# Antibody Fv variants against a cyanobacterial addiction module antitoxin

The target is an addiction module antitoxin from Cyanobacteriota, possibly a single domain of it: MTDETPQIQILFSDEFKTRLRTLIKRYRSIRTDLKPLLDELQSGNLIGDQIPGTGYTVFKVRLKNSDIQKGKSGGYRVIYQLRGDTYILLVVIYSKSDQDDIPANQIRDIIDRT

Starting Fv (heavy chain H: and light chain L:, each numbered sequentially; target residues take no prefix): VH: QVQLQESGPGLVKPSETLSLTCTVSGFSVTKYSLHWVRQAPGKGLEWLGVITHHGKTNYNTPFTSRLTISVDTSKNQFSLKLSSVTAADTAVYYCALEFVKSFLHWGQGTLVTVSS VL: EIVLTQSPDFQSVTPKEKVTITCRASQSVIMLLHWYQQKPDQSPKLLIKHANILQSGIPSRFSGSGSGTDFTLTINSLEAEDAATYYCQQSFSSPYTFGQGTKLEIK

In silico complex, binder last:
Amino acid sequence: MTDETPQIQILFSDEFKTRLRTLIKRYRSIRTDLKPLLDELQSGNLIGDQIPGTGYTVFKVRLKNSDIQKGKSGGYRVIYQLRGDTYILLVVIYSKSDQDDIPANQIRDIIDRT
Amino acid sequence: QVQLQESGPGLVKPSETLSLTCTVSGFSVTKYSLHWVRQAPGKGLEWLGVITHHGKTNYNTPFTSRLTISVDTSKNQFSLKLSSVTAADTAVYYCALEFVKSFLHWGQGTLVTVSS
Amino acid sequence: EIVLTQSPDFQSVTPKEKVTITCRASQSVIMLLHWYQQKPDQSPKLLIKHANILQSGIPSRFSGSGSGTDFTLTINSLEAEDAATYYCQQSFSSPYTFGQGTKLEIK
């Protein structure tokens, strides 16, 4: 397949995996709530807002949390990076109920140790 | 194989409508945002507009009253119509595929000359 | 609308030399700045995406740097086949825009 559009490979940071394990205990629908994001990213559609100041191509996306009935404003935030040609790294996930935005230097530190 | 190919008349009279089709293969026309870009002879690249994978269109400001981009899913094609053309619309017209917010695949381009 | 201004417009260069082309945006595009190469009678080809990511199949002598408003395309050791016109392009906001182009010729 020499002239096909490249396939996106989605990677998960250790920080993302750890946070996901914690969130699953509280929010049983989190995998279903993530699926639309994963589908967009696998098609090469970089949704969300760019985060400046990291030195990388990094986006923040708001996702609904269907377990708390607040829509996207009270739901999850997912930070992801376009890494090289075809890899997308899911850097971190958090609930807006639990914390405010993650600073750019912390995002960079997670990316650098991955 | 992913391919994009422009087709349409090479000569259009002033005041008439320029109509081009981009035939795509190797992917569904609804999977990616698809763009039209043109280049007047000896000049730079000019972005005309997009139809997104959700069917929404956005046009460059000078063209908002004259440009229509549409998709035909049954033929796996998307099209450009530019009305009321003048000699200033003479250019090579490209269709292009957006992947991860950059233009990864381009058609070969087709020259359209506007002349009486 | 975000205006992209390239420098220089034209450069005649000797093989093996280092070439630097700049692109300045009228407002920040963060990292959504891309570089294309266009040879005569050919379609543009993606070289660098997202300021500094080298597209697959592009020789490693090409590199990109910068963020925000100031970006650079570098060719570390120019080869004869690099004679072309180079364009920067932003996809930060609609309308997408291109720089005016930089033409490189071989001396």

Every structure and binding effect below is computed rather than measured, so treat each as an informed guess.

## H:Lys101→Leu

H:Lys101, in CDR-H3, rests against target Leu46. With leucine here, the variant is predicted to bind worse, so the starting Fv remains the parent sequence.

Leucine still touches Leu46, but CDR-L1 loses contacts with Gln50 and Pro52. The cost may lie in that shift across the interface, which small gains elsewhere apparently do not offset.

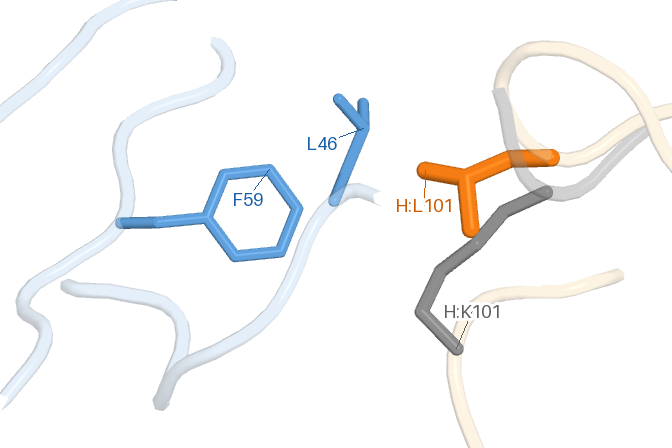
H:Lys101→Leu beside Leu46 and Phe59, with the old side chain gray, the new one orange and target residues blue. Here and below, any dashes link polar atoms that lie close in one sampled model; some don't hold up in repeat predictions, and the text doesn't count them.

## L:Met31→Asn

In CDR-L1, L:Met31 hydrogen-bonds to Gln50 through its backbone. Computed binding stays about level with asparagine, and the change is not kept.

The new amide bonds to Gln50 and Thr57, while CDR-L2 gives up packing on Thr57 and a hydrogen bond to Asp85. It looks like an even trade.

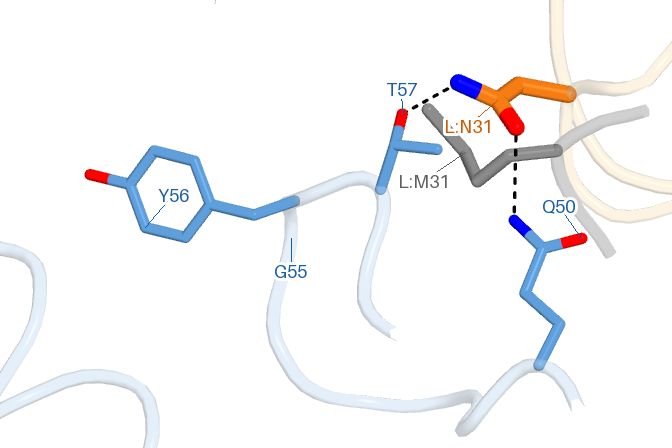
L:Met31→Asn with target Gln50, Gly55, Tyr56 and Thr57.

## H:Tyr32→Lys

The ring of H:Tyr32, in CDR-H1, lies against Thr5 and Ser43. Lysine is expected to make little difference, so tyrosine stays.

A hydrogen bond to the Ser43 backbone replaces the ring packing, which suggests that a polar contact can compensate for losing the aromatic surface.

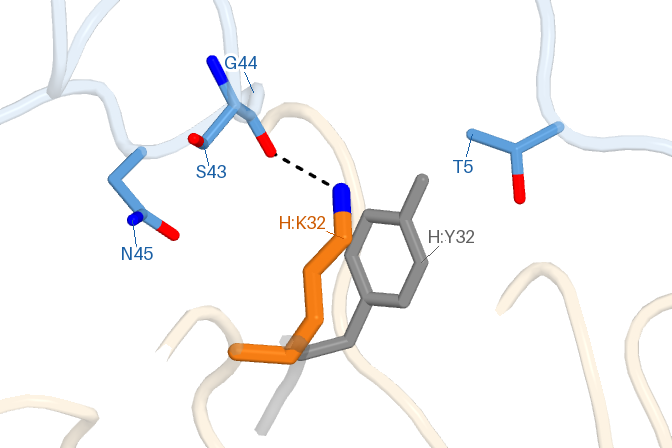
H:Tyr32→Lys with target Thr5, Ser43, Gly44 and Asn45.

## H:Lys101→Phe

This change puts an aromatic ring where H:Lys101 meets Leu46. It is predicted to destabilize the complex severely and is dropped.

No reliable pose emerges, so there are no new contacts to interpret. Together with the leucine result, it suggests that lysine's charge or slender, flexible chain suits this spot better than hydrophobic bulk.

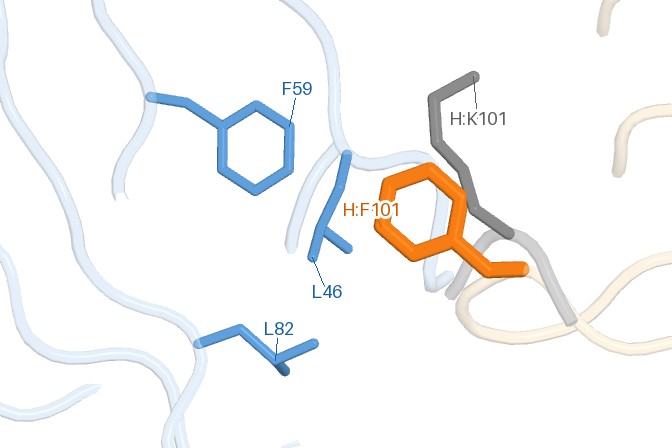
H:Lys101→Phe with target Leu46, Phe59 and Leu82.

## H:His53→Leu

H:His53, in CDR-H2, hydrogen-bonds to Glu40 and Asn45 and also leans on Asn45. Computed binding goes up with leucine, and this variant becomes the parent sequence.

Leucine keeps only the packing against Asn45. Meanwhile CDR-H1 engages the target's N-terminus: H:Gly26 pairs backbone to backbone with Glu4, and H:Tyr32 reaches Asp3. The benefit may come from those contacts, since position 53 itself adds none.

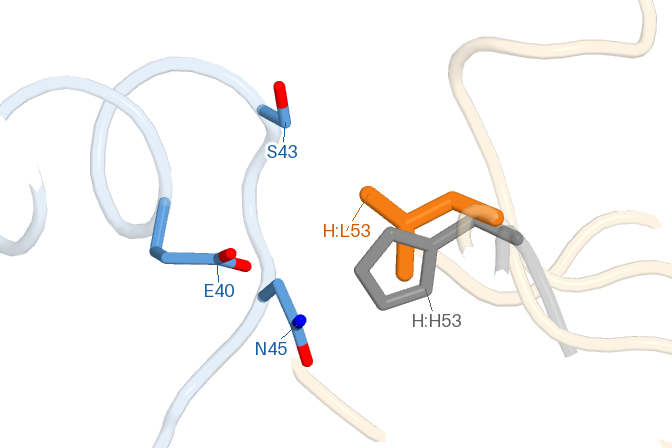
H:His53→Leu with target Glu40, Ser43 and Asn45.

## L:Asn52→Ser

L:Asn52, in CDR-L2, only grazes Gly55. The serine variant is expected to be a much weaker binder and is set aside.

Serine makes no consistent target contact. Elsewhere, H:Val100 loses its packing on Gly44, and CDR-L1 loses contacts with Gln50 and Pro52. Asparagine may support the surrounding loops, but its direct contacts do not explain so large an effect.

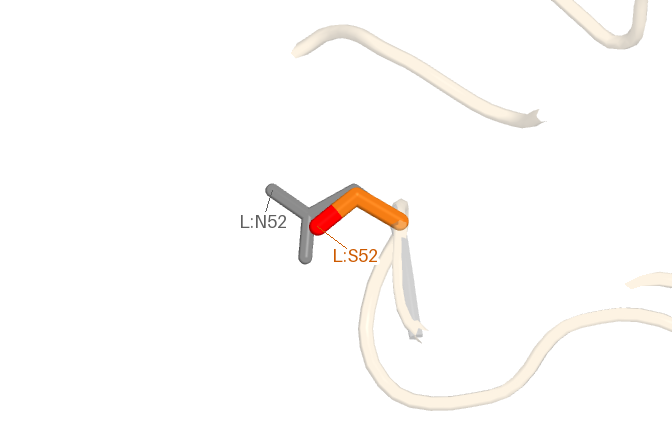
L:Asn52→Ser, with the old binder laid onto the new pose and no target residue near enough to draw.

## L:Met31→Lys

In the current parent sequence, L:Met31 touches Tyr56 as well as bonding to Gln50 through its backbone. Lysine is expected to hurt binding, so methionine remains.

Both contacts disappear, along with the neighboring L:Val29 backbone bond to Gln50, and lysine merely brushes Gly55 and Thr57. Since asparagine is tolerated, the charge is a likelier problem than polarity alone.

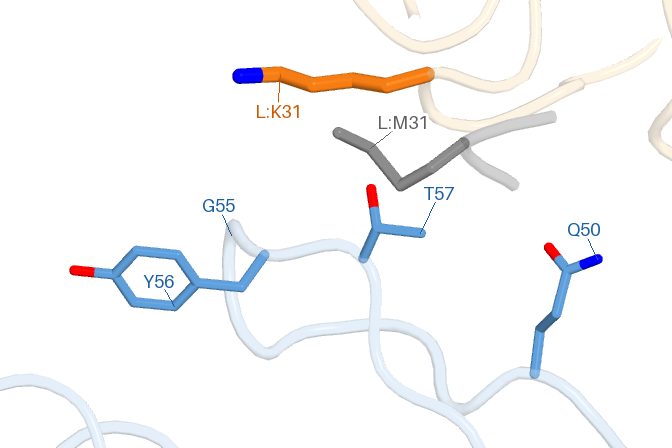
L:Met31→Lys with target Gln50, Gly55, Tyr56 and Thr57.

## H:Tyr32→His

H:Tyr32 now hydrogen-bonds to Asp3 and Thr5 and packs against both, as well as Ser43. Histidine is predicted to stabilize the complex and joins H:Leu53 in the parent sequence.

It retains the Asp3 bond and Thr5 packing and adds a bond to the Ser43 backbone, while H:Phe99 gains contact with Thr5 and Ser43. The smaller ring seems to combine tyrosine's packing with the backbone bond seen for lysine.

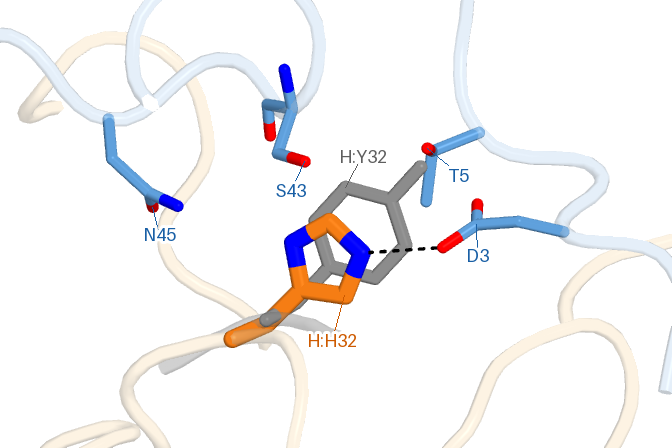
H:Tyr32→His with target Asp3, Thr5, Ser43 and Asn45.

## L:Leu32→Ala

L:Leu32, in CDR-L1, sits against Gln50. Trimmed to alanine, the variant is predicted to bind better, and the change is carried forward.

Alanine hardly reaches Gln50, and no new contact accounts for the gain. One possibility is that a bulky hydrophobic group crowds this polar residue, which also bonds to the loop's backbone.

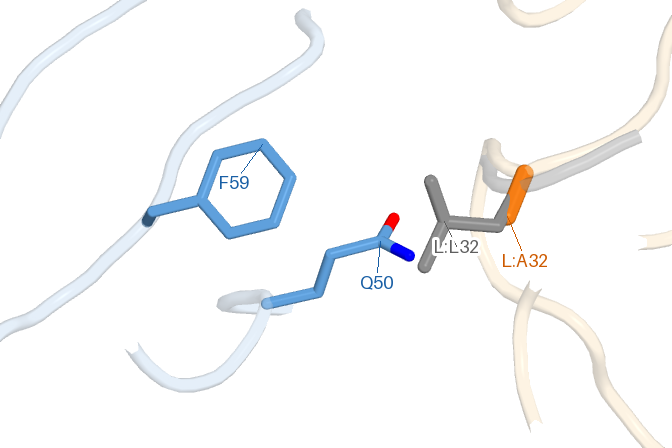
L:Leu32→Ala with target Gln50 and Phe59.

## H:Leu53→Phe

At this stage H:Leu53 makes only glancing contact with Glu40 and Asn45. Phenylalanine leaves computed binding essentially unchanged, and leucine stays.

The ring packs against both residues, but neighboring H:His54 loses its hydrogen bond to Glu40. That loss and others farther away may cancel the added packing.

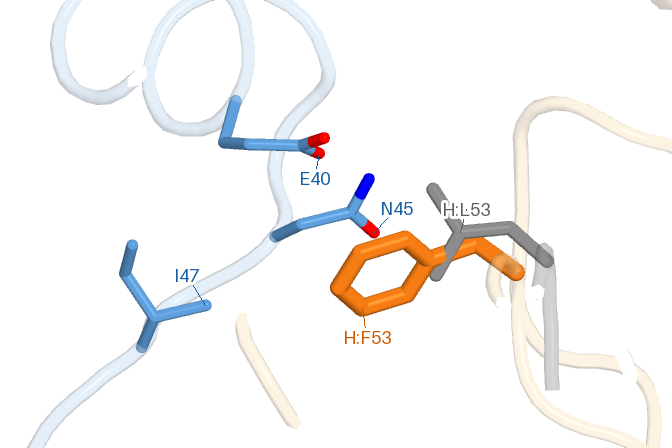
H:Leu53→Phe with target Glu40, Asn45 and Ile47.

## L:Met31→Leu

L:Met31 now lies against Tyr56 and Thr57, its backbone still bonded to Gln50. The leucine variant is predicted to bind about equally well and is not adopted.

Leucine preserves the backbone bond and the Tyr56 contact, though not the Thr57 packing. Another uncharged side chain of similar size apparently does most of the same job.

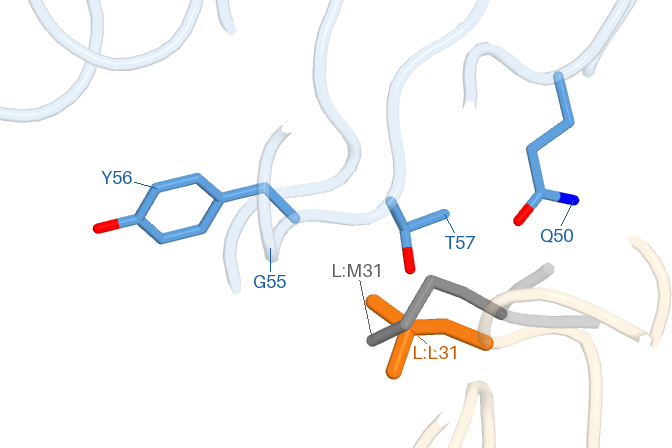
L:Met31→Leu with target Gln50, Gly55, Tyr56 and Thr57.

## H:Phe27→Tyr

H:Phe27, in CDR-H1, contacts Thr5. Adding a hydroxyl sends computed binding down, so the parent sequence keeps phenylalanine.

Tyrosine still meets Thr5, but H:Val2 comes away from Glu4 and Thr5, and the backbone bond between H:Gly26 and Glu4 is lost. Accommodating the hydroxyl probably disturbs the seating of the target's N-terminus.

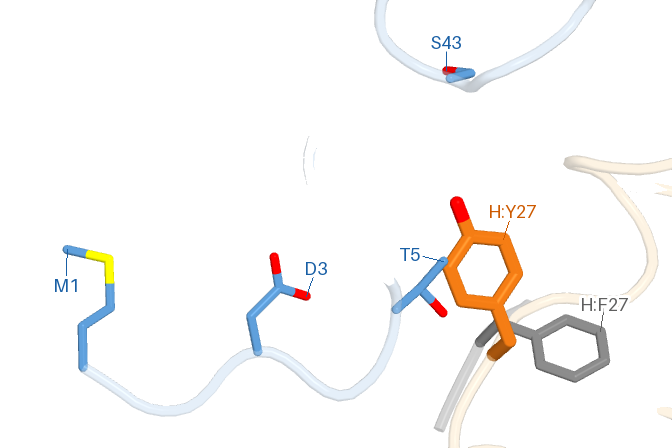
H:Phe27→Tyr with target Met1, Asp3, Thr5 and Ser43.

## H:Val100→Ile

H:Val100, in CDR-H3, forms a backbone-to-backbone hydrogen bond with Gly44 and nestles against Gly44, Leu46 and Leu82. Isoleucine is expected neither to help nor to hurt, and valine is retained.

The backbone bond and both leucine contacts survive, while packing shifts from Gly44 to Ile8. There seems to be room for the extra carbon but little reward for it.

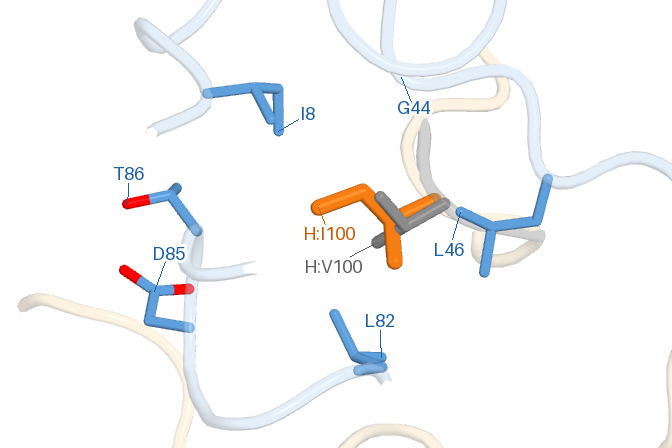
H:Val100→Ile with target Ile8, Gly44, Leu46 and Leu82 among the residues drawn.

## L:Ala32→Ile

L:Ala32 only skims Gln50. With isoleucine, the variant is expected to be a weaker binder, so alanine stays.

Packing against Gln50 returns, but the L:Met31 backbone bond to that residue breaks. Both leucine and isoleucine trail alanine in the predictions, supporting the idea that bulk here interferes with how Gln50 meets the loop.

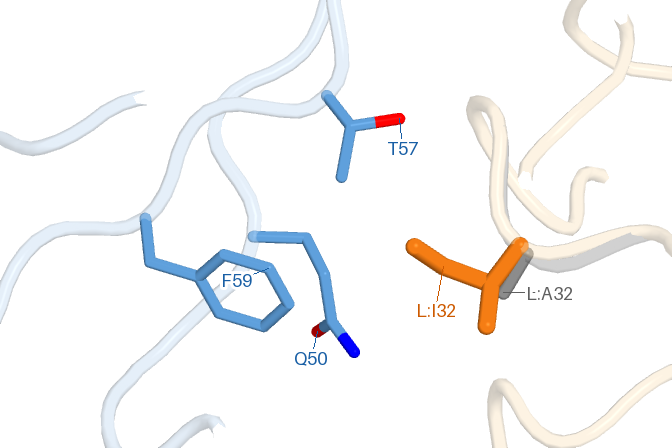
L:Ala32→Ile with target Gln50, Thr57 and Phe59.

## L:Phe92→Ser

L:Phe92, in CDR-L3, has only marginal contact with Gln50. Computed binding holds steady with serine, and the parent sequence is unchanged.

Serine is just as peripheral. L:Val29 gains a backbone bond to Gln50 while H:Phe27 loses contact with Thr5. The ring at position 92 appears to contribute little to this interface.

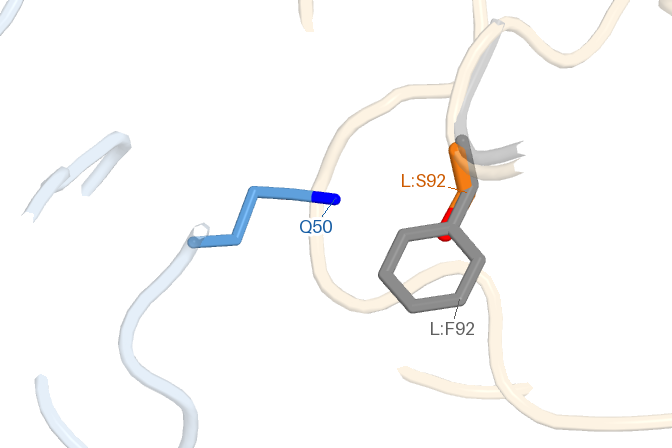
L:Phe92→Ser with target Gln50.

## H:Val100→His

Here a polar ring replaces the valine that touches Gly44, Leu46 and Leu82. The complex is predicted to be about as stable as before, and the change is not taken up.

Histidine keeps that packing and the backbone bond to Gly44. As valine, isoleucine and histidine all fare alike, those shared contacts probably matter more than the exact side chain.

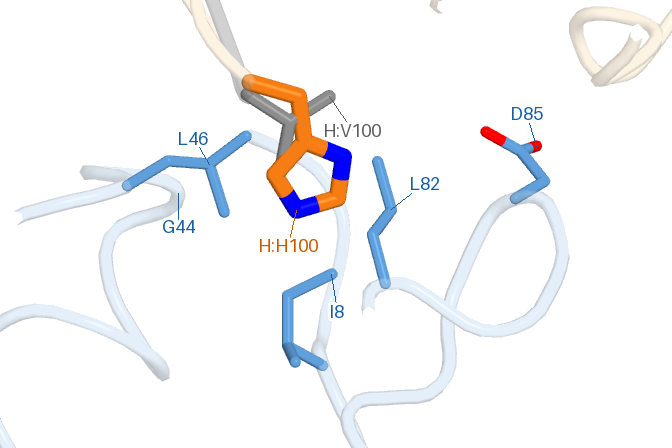
H:Val100→His with target Ile8, Gly44, Leu46, Leu82 and Asp85.

## H:Leu53→His

This change restores the starting residue where H:Leu53 lightly touches Glu40 and Asn45. Predicted binding is about the same, so leucine remains.

Histidine packs against and hydrogen-bonds to both residues, while L:Met31 loses contact with Tyr56. Leucine's earlier advantage thus seems to depend on the surrounding sequence, which has since changed at position 32 of both chains.

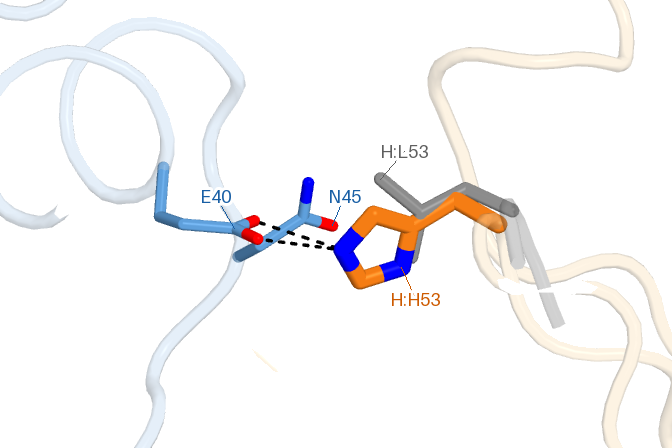
H:Leu53→His with target Glu40 and Asn45.

## H:Tyr32→His, H:His53→Leu and L:Leu32→Ala together

The best design overall carries these three changes and is predicted to bind far better than the starting Fv, with a confidently modelled interface.

Final sequence: VH: QVQLQESGPGLVKPSETLSLTCTVSGFSVTKHSLHWVRQAPGKGLEWLGVITLHGKTNYNTPFTSRLTISVDTSKNQFSLKLSSVTAADTAVYYCALEFVKSFLHWGQGTLVTVSS VL: EIVLTQSPDFQSVTPKEKVTITCRASQSVIMALHWYQQKPDQSPKLLIKHANILQSGIPSRFSGSGSGTDFTLTINSLEAEDAATYYCQQSFSSPYTFGQGTKLEIK

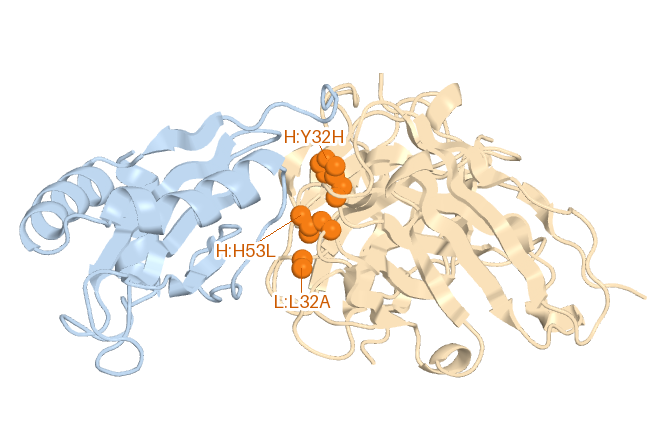
The final complex, with the target pale blue, the binder pale orange and the changed side chains H:His32, H:Leu53 and L:Ala32 as orange spheres.

The predictions favor a binder that spans the target's N-terminus, the Ser43 to Leu46 stretch and the surfaces around Gln50 and Leu82. In CDR-H3, H:Phe99 packs against Thr5, Pro6, Ile8, Ser43 and Gly44, H:Val100 bonds to the Gly44 backbone, and H:Lys101 lies along Leu46 and Phe59. H:Val2 and CDR-H1 hold Asp3 to Thr5, and H:His54 bonds to Glu40. On the light chain, CDR-L1 meets Gln50, L:His50 and L:Ile53 cover Leu82, and L:Lys49 forms a salt bridge with Asp85. Several of these positions, including H:Phe99 and L:Lys49, are never varied, so their importance is inferred from contacts alone.

Among the side chains compared, computed binding favors a compact hydrogen-bonding ring at H:32, a small residue at L:32 and an uncharged one at L:31, along with keeping H:Phe27, H:Lys101 and L:Asn52. H:100, L:92 and, in the final background, H:53 tolerate the alternatives tried. The predictions argue against hydrophobic bulk at H:101 or L:32, lysine at L:31, tyrosine at H:27 and serine at L:52, even though that last position scarcely reaches the target.